Interviewer: Let's open on the surface the binder covers. The target is a zinc ribbon domain-containing protein from Methanosphaera sp., perhaps just one domain of it, and the binder is a nanobody.
Target sequence: MNICQSCSIPLYDKYKGTNKDASLSNEYCKYCYENGEFKEDRTLEEEIEHLIPMYIDDRDISEEEARVELRKILSPLKRWSKN
Starting nanobody: QVQLQESGGGLVQAGGSLRLSCAASGNLSSIVDYGWYRQAPGKERELVASIDRLDDTEYADSVKGRFTISRDNAKNTVYLQMNSLKPEDTAVYYCAALKLTMTLDIGGGTVEWAYWGQGTQVTVSS
What does the nanobody meet there?

Designer: A mix of greasy and charged ground. Structures and binding effects alike are computed here, never measured. Residues are numbered sequentially along each chain.

In the starting model, CDR3 does much of the work. The binder's M102 sits among the target's L51, M54, Y55, L70 and I73, and its L104 lies against E69, K72 and I73. The backbone of the binder's G109 hydrogen-bonds with the backbone of the target's S8. Around this are charged and polar contacts: the binder's D52 with the target's K30, K99 with D58, and N27 with D57. The binder's L54, in CDR2, rests on K30 and K39.

Interviewer: The first trial is T103K, in CDR3, made on the starting design. Any predicted binding penalty from it?

Designer: None; it's a bonus, and a large one by prediction. T103K becomes the running best. The contacts don't explain the size of the gain. Both the old threonine and the new lysine only graze the target's R59 and I73, and lysine shares R59's positive charge, so no attraction is obvious there. Elsewhere, the binder's D33 trades a hydrogen bond with the target's Y31 for one with Y15, while D52 loses some packing on K30.

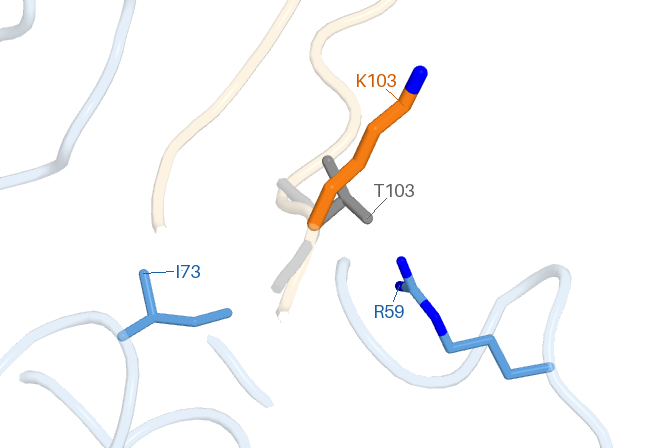
T103K beside the target's R59 and I73, with the old side chain in gray, the new one in orange and the target's residues in blue. Dashes in these pictures mark polar contacts in a single prediction; the text goes by what most predictions agree on, which may be fewer bonds.

Interviewer: Next is D52K, in CDR2. Is binding lost with that substitution?

Designer: Yes, predicted binding declines sharply, so the running best stays. The binder's D52 forms a salt bridge with the target's K30. With lysine there, the model finds no placement it can trust, so there are no new contacts to read. The likely reason is charge: an attractive pair becomes two positive groups facing each other.

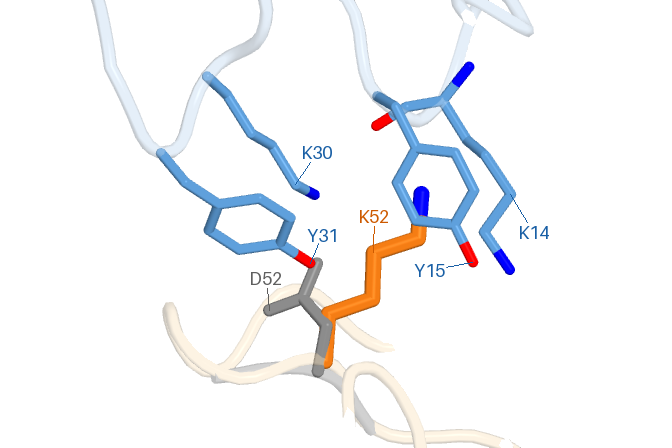
D52K laid onto the earlier design's pose, near the target's K14, Y15, K30 and Y31.

Interviewer: The next trial pairs L54E in CDR2 with T101Y in CDR3. Does the pair bring about stronger predicted binding than that of the running best?

Designer: No, binding is expected to weaken by a wide margin, and the pair is dropped. Before the change, the binder's L54 packs on the target's K30 and Y31, while T101 only brushes R59. Afterward the model has no dependable pose. Losing leucine's greasy surface may hurt, even though glutamate's charge could in principle suit K30. The two substitutions came together, so neither can be blamed alone.

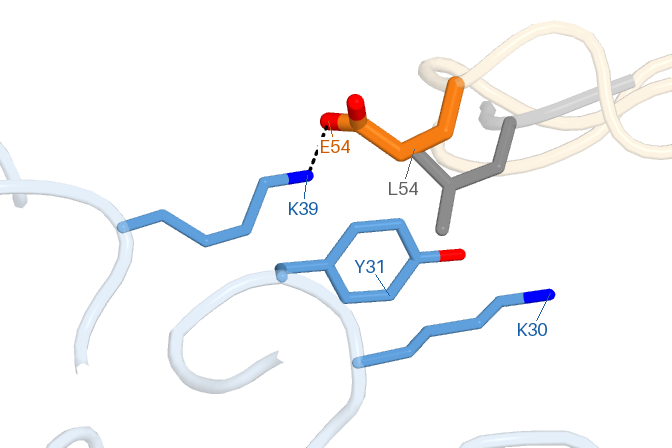
L54E near the target's K30, Y31 and K39.

Interviewer: Now G109S, near the end of CDR3. Would swapping the running best for this variant improve our predicted hit against the target?

Designer: Yes, a plain predicted improvement, and G109S is carried forward. The backbone hydrogen bond between the binder's residue 109 and the target's S8 survives, and serine adds another hydrogen bond to S8. Glycine has no side chain to offer, so a small polar group probably helps here. It comes with some losses: the binder's V32 no longer packs on I9, D33 on Y15, or V111 on P10.

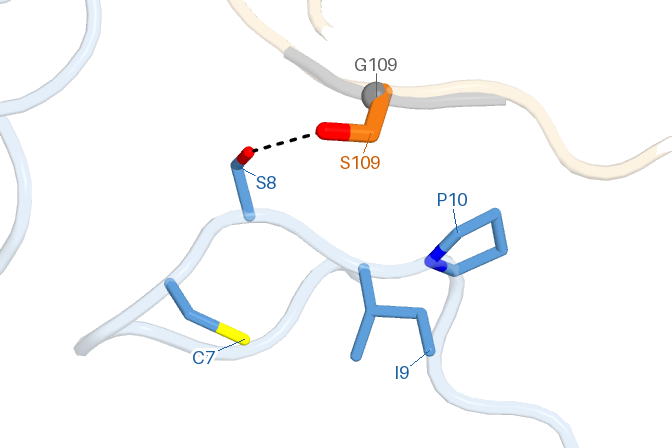
G109S near the target's C7, S8, I9 and P10.

Interviewer: Back to CDR2 for D52V. Any predicted binding penalty from it?

Designer: Yes, a penalty, and a large one by prediction. The running best keeps D52. That aspartate's salt bridge with the target's K30 is something valine cannot make, being uncharged and nonpolar. The model again offers no pose worth reading, so the missing charge is an inference, though one in keeping with the D52K trial.

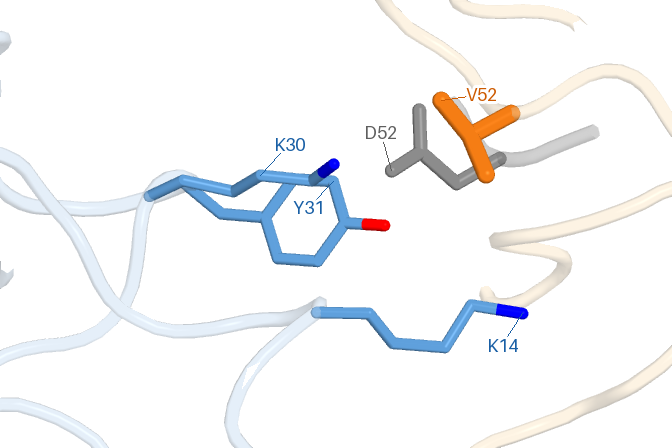
D52V near the target's K14, K30 and Y31.

Interviewer: Two CDR3 substitutions come next, K99H with L104N. Is binding lost with them?

Designer: Yes, predicted binding falls steeply, and neither is kept. In the running best, the binder's K99 forms a salt bridge with the target's D58, and L104 packs on E69, K72 and I73. The double variant has no reliable pose. Histidine is less dependably charged than lysine, and asparagine is polar where leucine is greasy, so either change could plausibly cost binding. The trial cannot divide the loss between them.

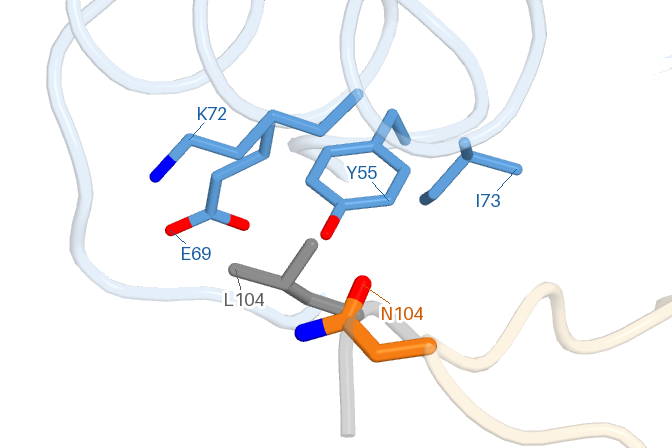
L104N near the target's Y55, E69, K72 and I73.

Interviewer: Position 109 returns, this time as S109Y. Does it bring about stronger predicted binding than that of the running best?

Designer: No, binding is predicted to weaken greatly, so the serine stays. The binder's S109 holds the target's S8 through its backbone and through a further hydrogen bond. With tyrosine, no trustworthy placement emerges. Size is the likeliest problem: tyrosine is far bulkier than serine, at a spot where the backbone itself lies close to the target.

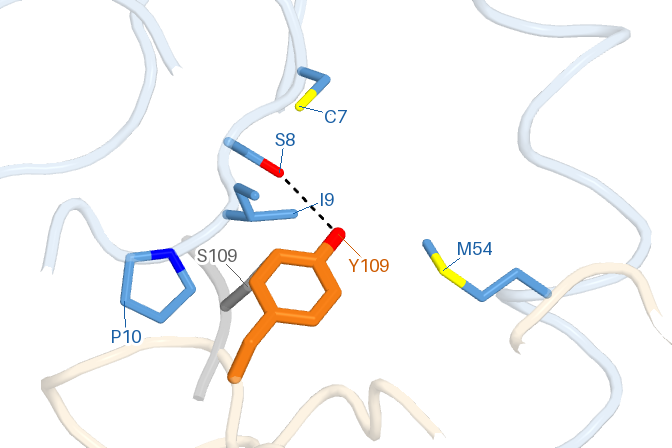
S109Y near the target's C7, S8, I9, P10 and M54.

Interviewer: The next trial joins D33E in CDR1 with K103R in CDR3. Would swapping the running best for this variant improve our predicted hit?

Designer: Yes, an improvement, plain in size and again predicted. Both substitutions join the running best. The binder's D33 already has a salt bridge with the target's K14 and a hydrogen bond to Y15, and E33 keeps both. That fits the chemistry, since glutamate has the same charge on a slightly longer side chain. R103 grazes R59 and I73 just as K103 did. Nearby, the binder's D52 gains a hydrogen bond and packing with Y31. The contacts don't show which substitution brings the gain.

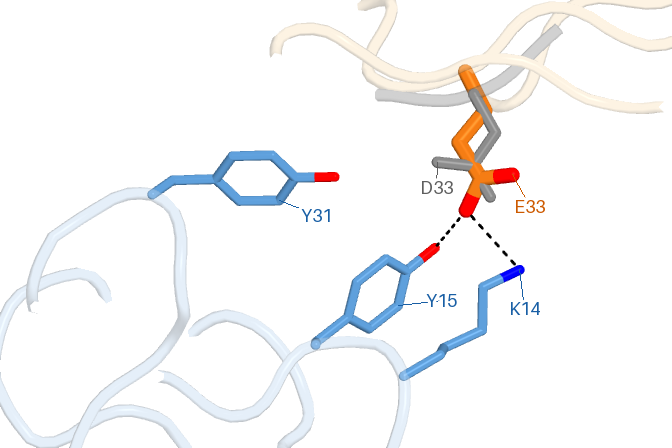
D33E near the target's K14, Y15 and Y31.

Interviewer: D52N is a gentler change in shape than the earlier ones at that position. Any predicted binding penalty?

Designer: Yes, a penalty, and once more a large one by prediction, so D52 remains. This time the model does give a pose. The binder's N52 still packs on the target's Y31, but the salt bridge with K30 and the hydrogen bond to Y31 are gone. Asparagine is close to aspartate in size yet carries no charge, which suggests the negative charge matters here. Other contacts go too, including the binder's E33 hydrogen bond to Y15 and R53 packing on Y31.

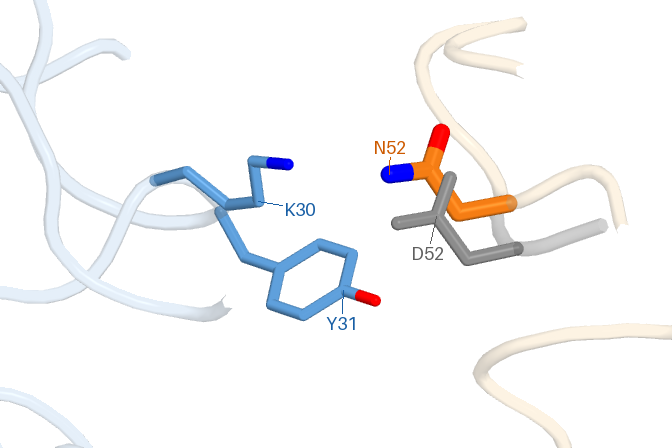
D52N near the target's K30 and Y31.

Interviewer: Then G108I, next door to the serine in CDR3. Is binding lost with it?

Designer: Yes, predicted binding declines, plainly though not drastically, and the glycine stays. The binder's G108 only skims the target's I3, S8 and I73, whereas I108 packs on I3 and P10. The binder's S109 even gains a hydrogen bond to the backbone of C7. Against that, E33 loses its hydrogen bond to Y15 and D52 loses its own to Y31. Perhaps the bulkier side chain wins local contact at the expense of polar contacts elsewhere.

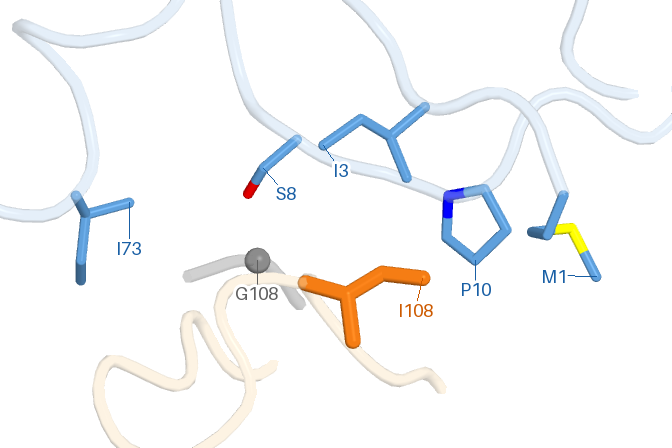
G108I near the target's M1, I3, S8, P10 and I73.

Interviewer: Position 103 again, with R103N. Does it bring about stronger predicted binding than that of the running best?

Designer: No; predicted binding about matches the reference, so R103 is kept. Arginine and asparagine both just touch the target's R59 and I73. The one listed loss is the binder's L100 packing on M54. With so little contact at 103, a small effect is unsurprising, and a positive charge does not look essential in this version of the design.

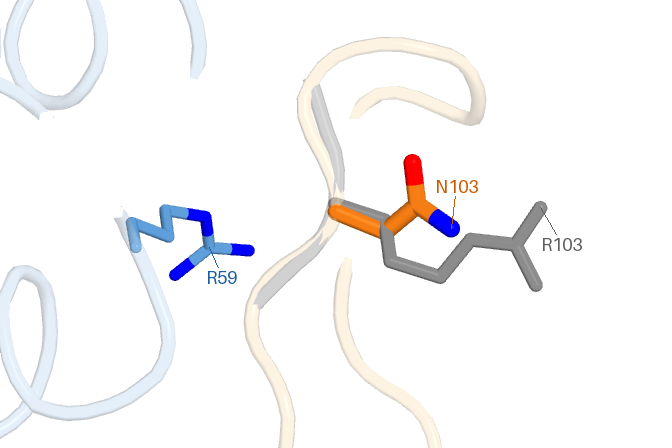
R103N near the target's R59.

Interviewer: Next come S30D in CDR1 and R53G in CDR2, together. Would swapping the running best for this pair improve our predicted hit?

Designer: No, a setback, and a large one in the predictions. Neither is carried forward. The binder's S30 packs on the target's M54 and R53 packs on Y31. The double variant yields no pose to rely on. Glycine has no side chain to cover Y31, and aspartate puts a charge beside greasy M54, so both are suspects, but the trial doesn't separate them.

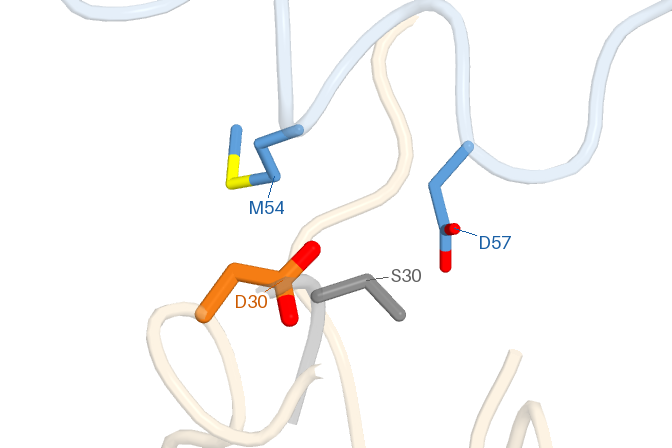
S30D near the target's M54 and D57.

Interviewer: Another pair, N27T in CDR1 and V111L in CDR3. Any predicted binding penalty?

Designer: None; it's a bonus, plain in size and predicted like the rest. Both enter the running best. The binder's T27 keeps the hydrogen bond to the target's D57 and the packing on it that N27 had. At 111, valine packs on I9, while leucine packs on P10 and Y15. Leucine's larger greasy surface may help, but the pair was tested only as a pair, so that stays a guess. V32 also gains packing on Y31, and S29 loses its packing on M54.

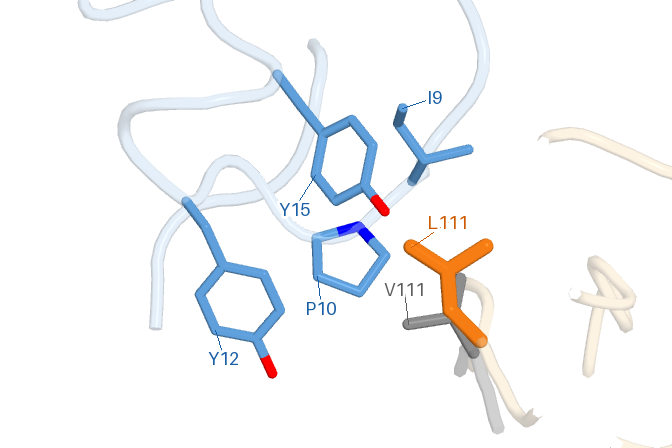
V111L near the target's I9, P10, Y12 and Y15.

Interviewer: Now L98F, early in CDR3. Is binding lost with it?

Designer: Yes, a plain decline is predicted, and L98 stays. The contacts don't explain it. Leucine and phenylalanine both make only slight contact with the target's Y15, and the variant even gains a hydrogen bond from the binder's Q1 to D58. An aromatic ring near a tyrosine is evidently no guarantee of a better prediction.

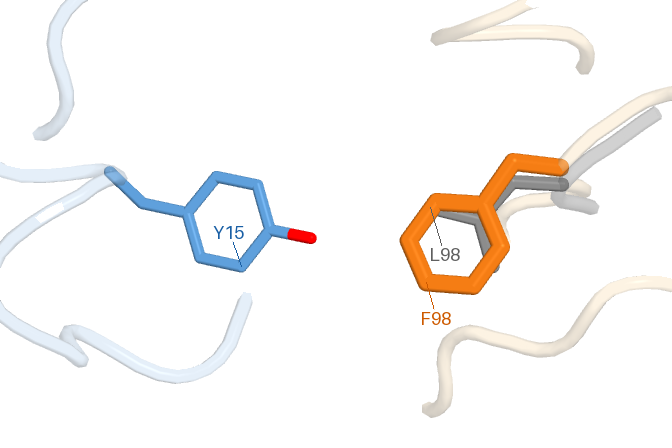
L98F near the target's Y15.

Interviewer: Position 111 comes back as L111K. Does it bring about stronger predicted binding than that of the running best?

Designer: No, binding is expected to weaken severely, so L111 is retained. The binder's L111 packs on the target's P10 and Y15, but K111 has no steady contact with the target. The whole pose shifts: K99 pairs with D57 instead of D58, and D52 loses its hydrogen bond to Y31 and its packing there. A charged side chain probably fits poorly where a greasy one was resting.

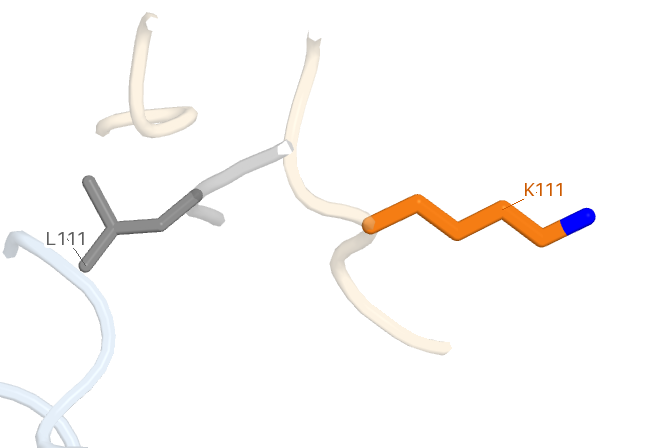
L111K, with the old binder laid onto the new pose and no target residue close enough to be drawn.

Interviewer: The next trial combines M102Y with G108I, both in CDR3. Would swapping the running best for it improve our predicted hit?

Designer: No, a setback, and a large one by prediction. The running best is unchanged. The binder's M102 packs on the target's L51, M54, Y55, L70, I73 and L74. Y102 keeps most of that and adds C7, but loses L70; its backbone hydrogen bond to R59 remains. I108 packs on I3. The binder's E33 and D52 lose their hydrogen bonds to Y15 and Y31, as they did with G108I alone. That earlier trial gave a milder decline, in a slightly different design, so M102Y probably adds harm, perhaps because tyrosine is bulkier and more polar than methionine.

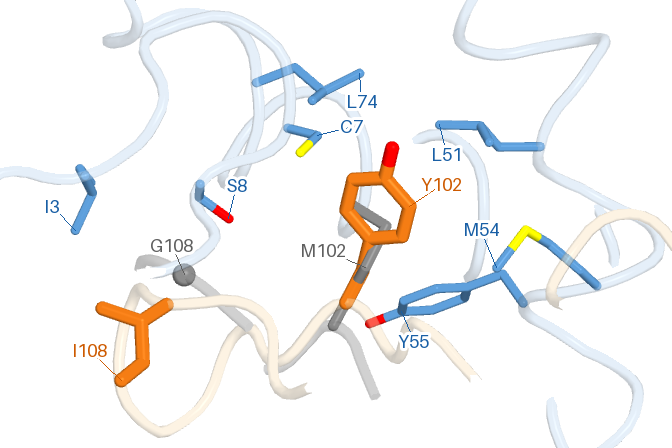
M102Y and G108I near the target's I3, C7, S8, L51, M54, Y55 and L74.

Interviewer: That was the last trial. Which design stands as the overall best?

Designer: The running best after N27T and V111L. It differs from the start by N27T, D33E, T103R, G109S and V111L, and is predicted to bind far better.
Final nanobody: QVQLQESGGGLVQAGGSLRLSCAASGTLSSIVEYGWYRQAPGKERELVASIDRLDDTEYADSVKGRFTISRDNAKNTVYLQMNSLKPEDTAVYYCAALKLTMRLDIGGSTLEWAYWGQGTQVTVSS

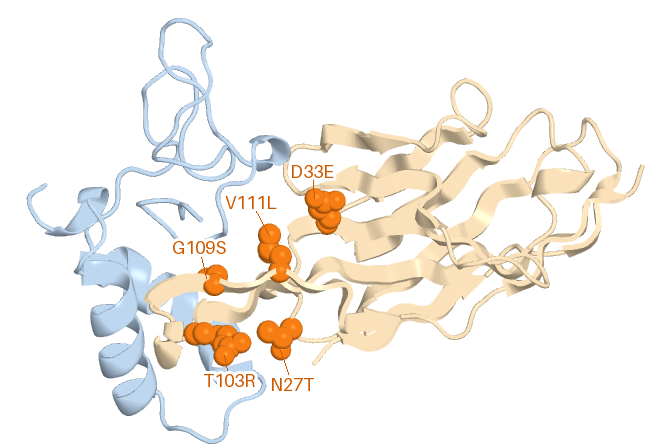
The whole final complex, with the target in pale blue, the binder in pale orange and the side chains that differ from the start as orange spheres.

Interviewer: So what does this target want from a binder?

Designer: The predictions favor a negative charge facing the target's K30. Aspartate at 52 is the clearest case, since lysine, valine and asparagine all fare far worse. Glutamate at 33 suits K14 and Y15, though its gain came alongside K103R.

They also favor greasy side chains in CDR3. Methionine at 102 fills the pocket around L51, M54, Y55, L70, I73 and L74, and leucine at 111 rests on P10 and Y15, where lysine fails badly. Leucines at 54 and 104, and lysine at 99 opposite D58, look worth keeping, but they were changed only in pairs. The same doubt covers S30 and R53.

Near S8, small is the safer choice: serine at 109 beats glycine, tyrosine does badly, and isoleucine at 108 hurts. At 27, threonine or asparagine can hold D57. Position 103 is more forgiving late on, although the early gain from lysine remains unexplained.

What to avoid is losing the charge at 52, putting bulk at 108 or 109, or placing a charge at 111. And a new contact is not proof of progress: G108I gains several and is still predicted to bind less well.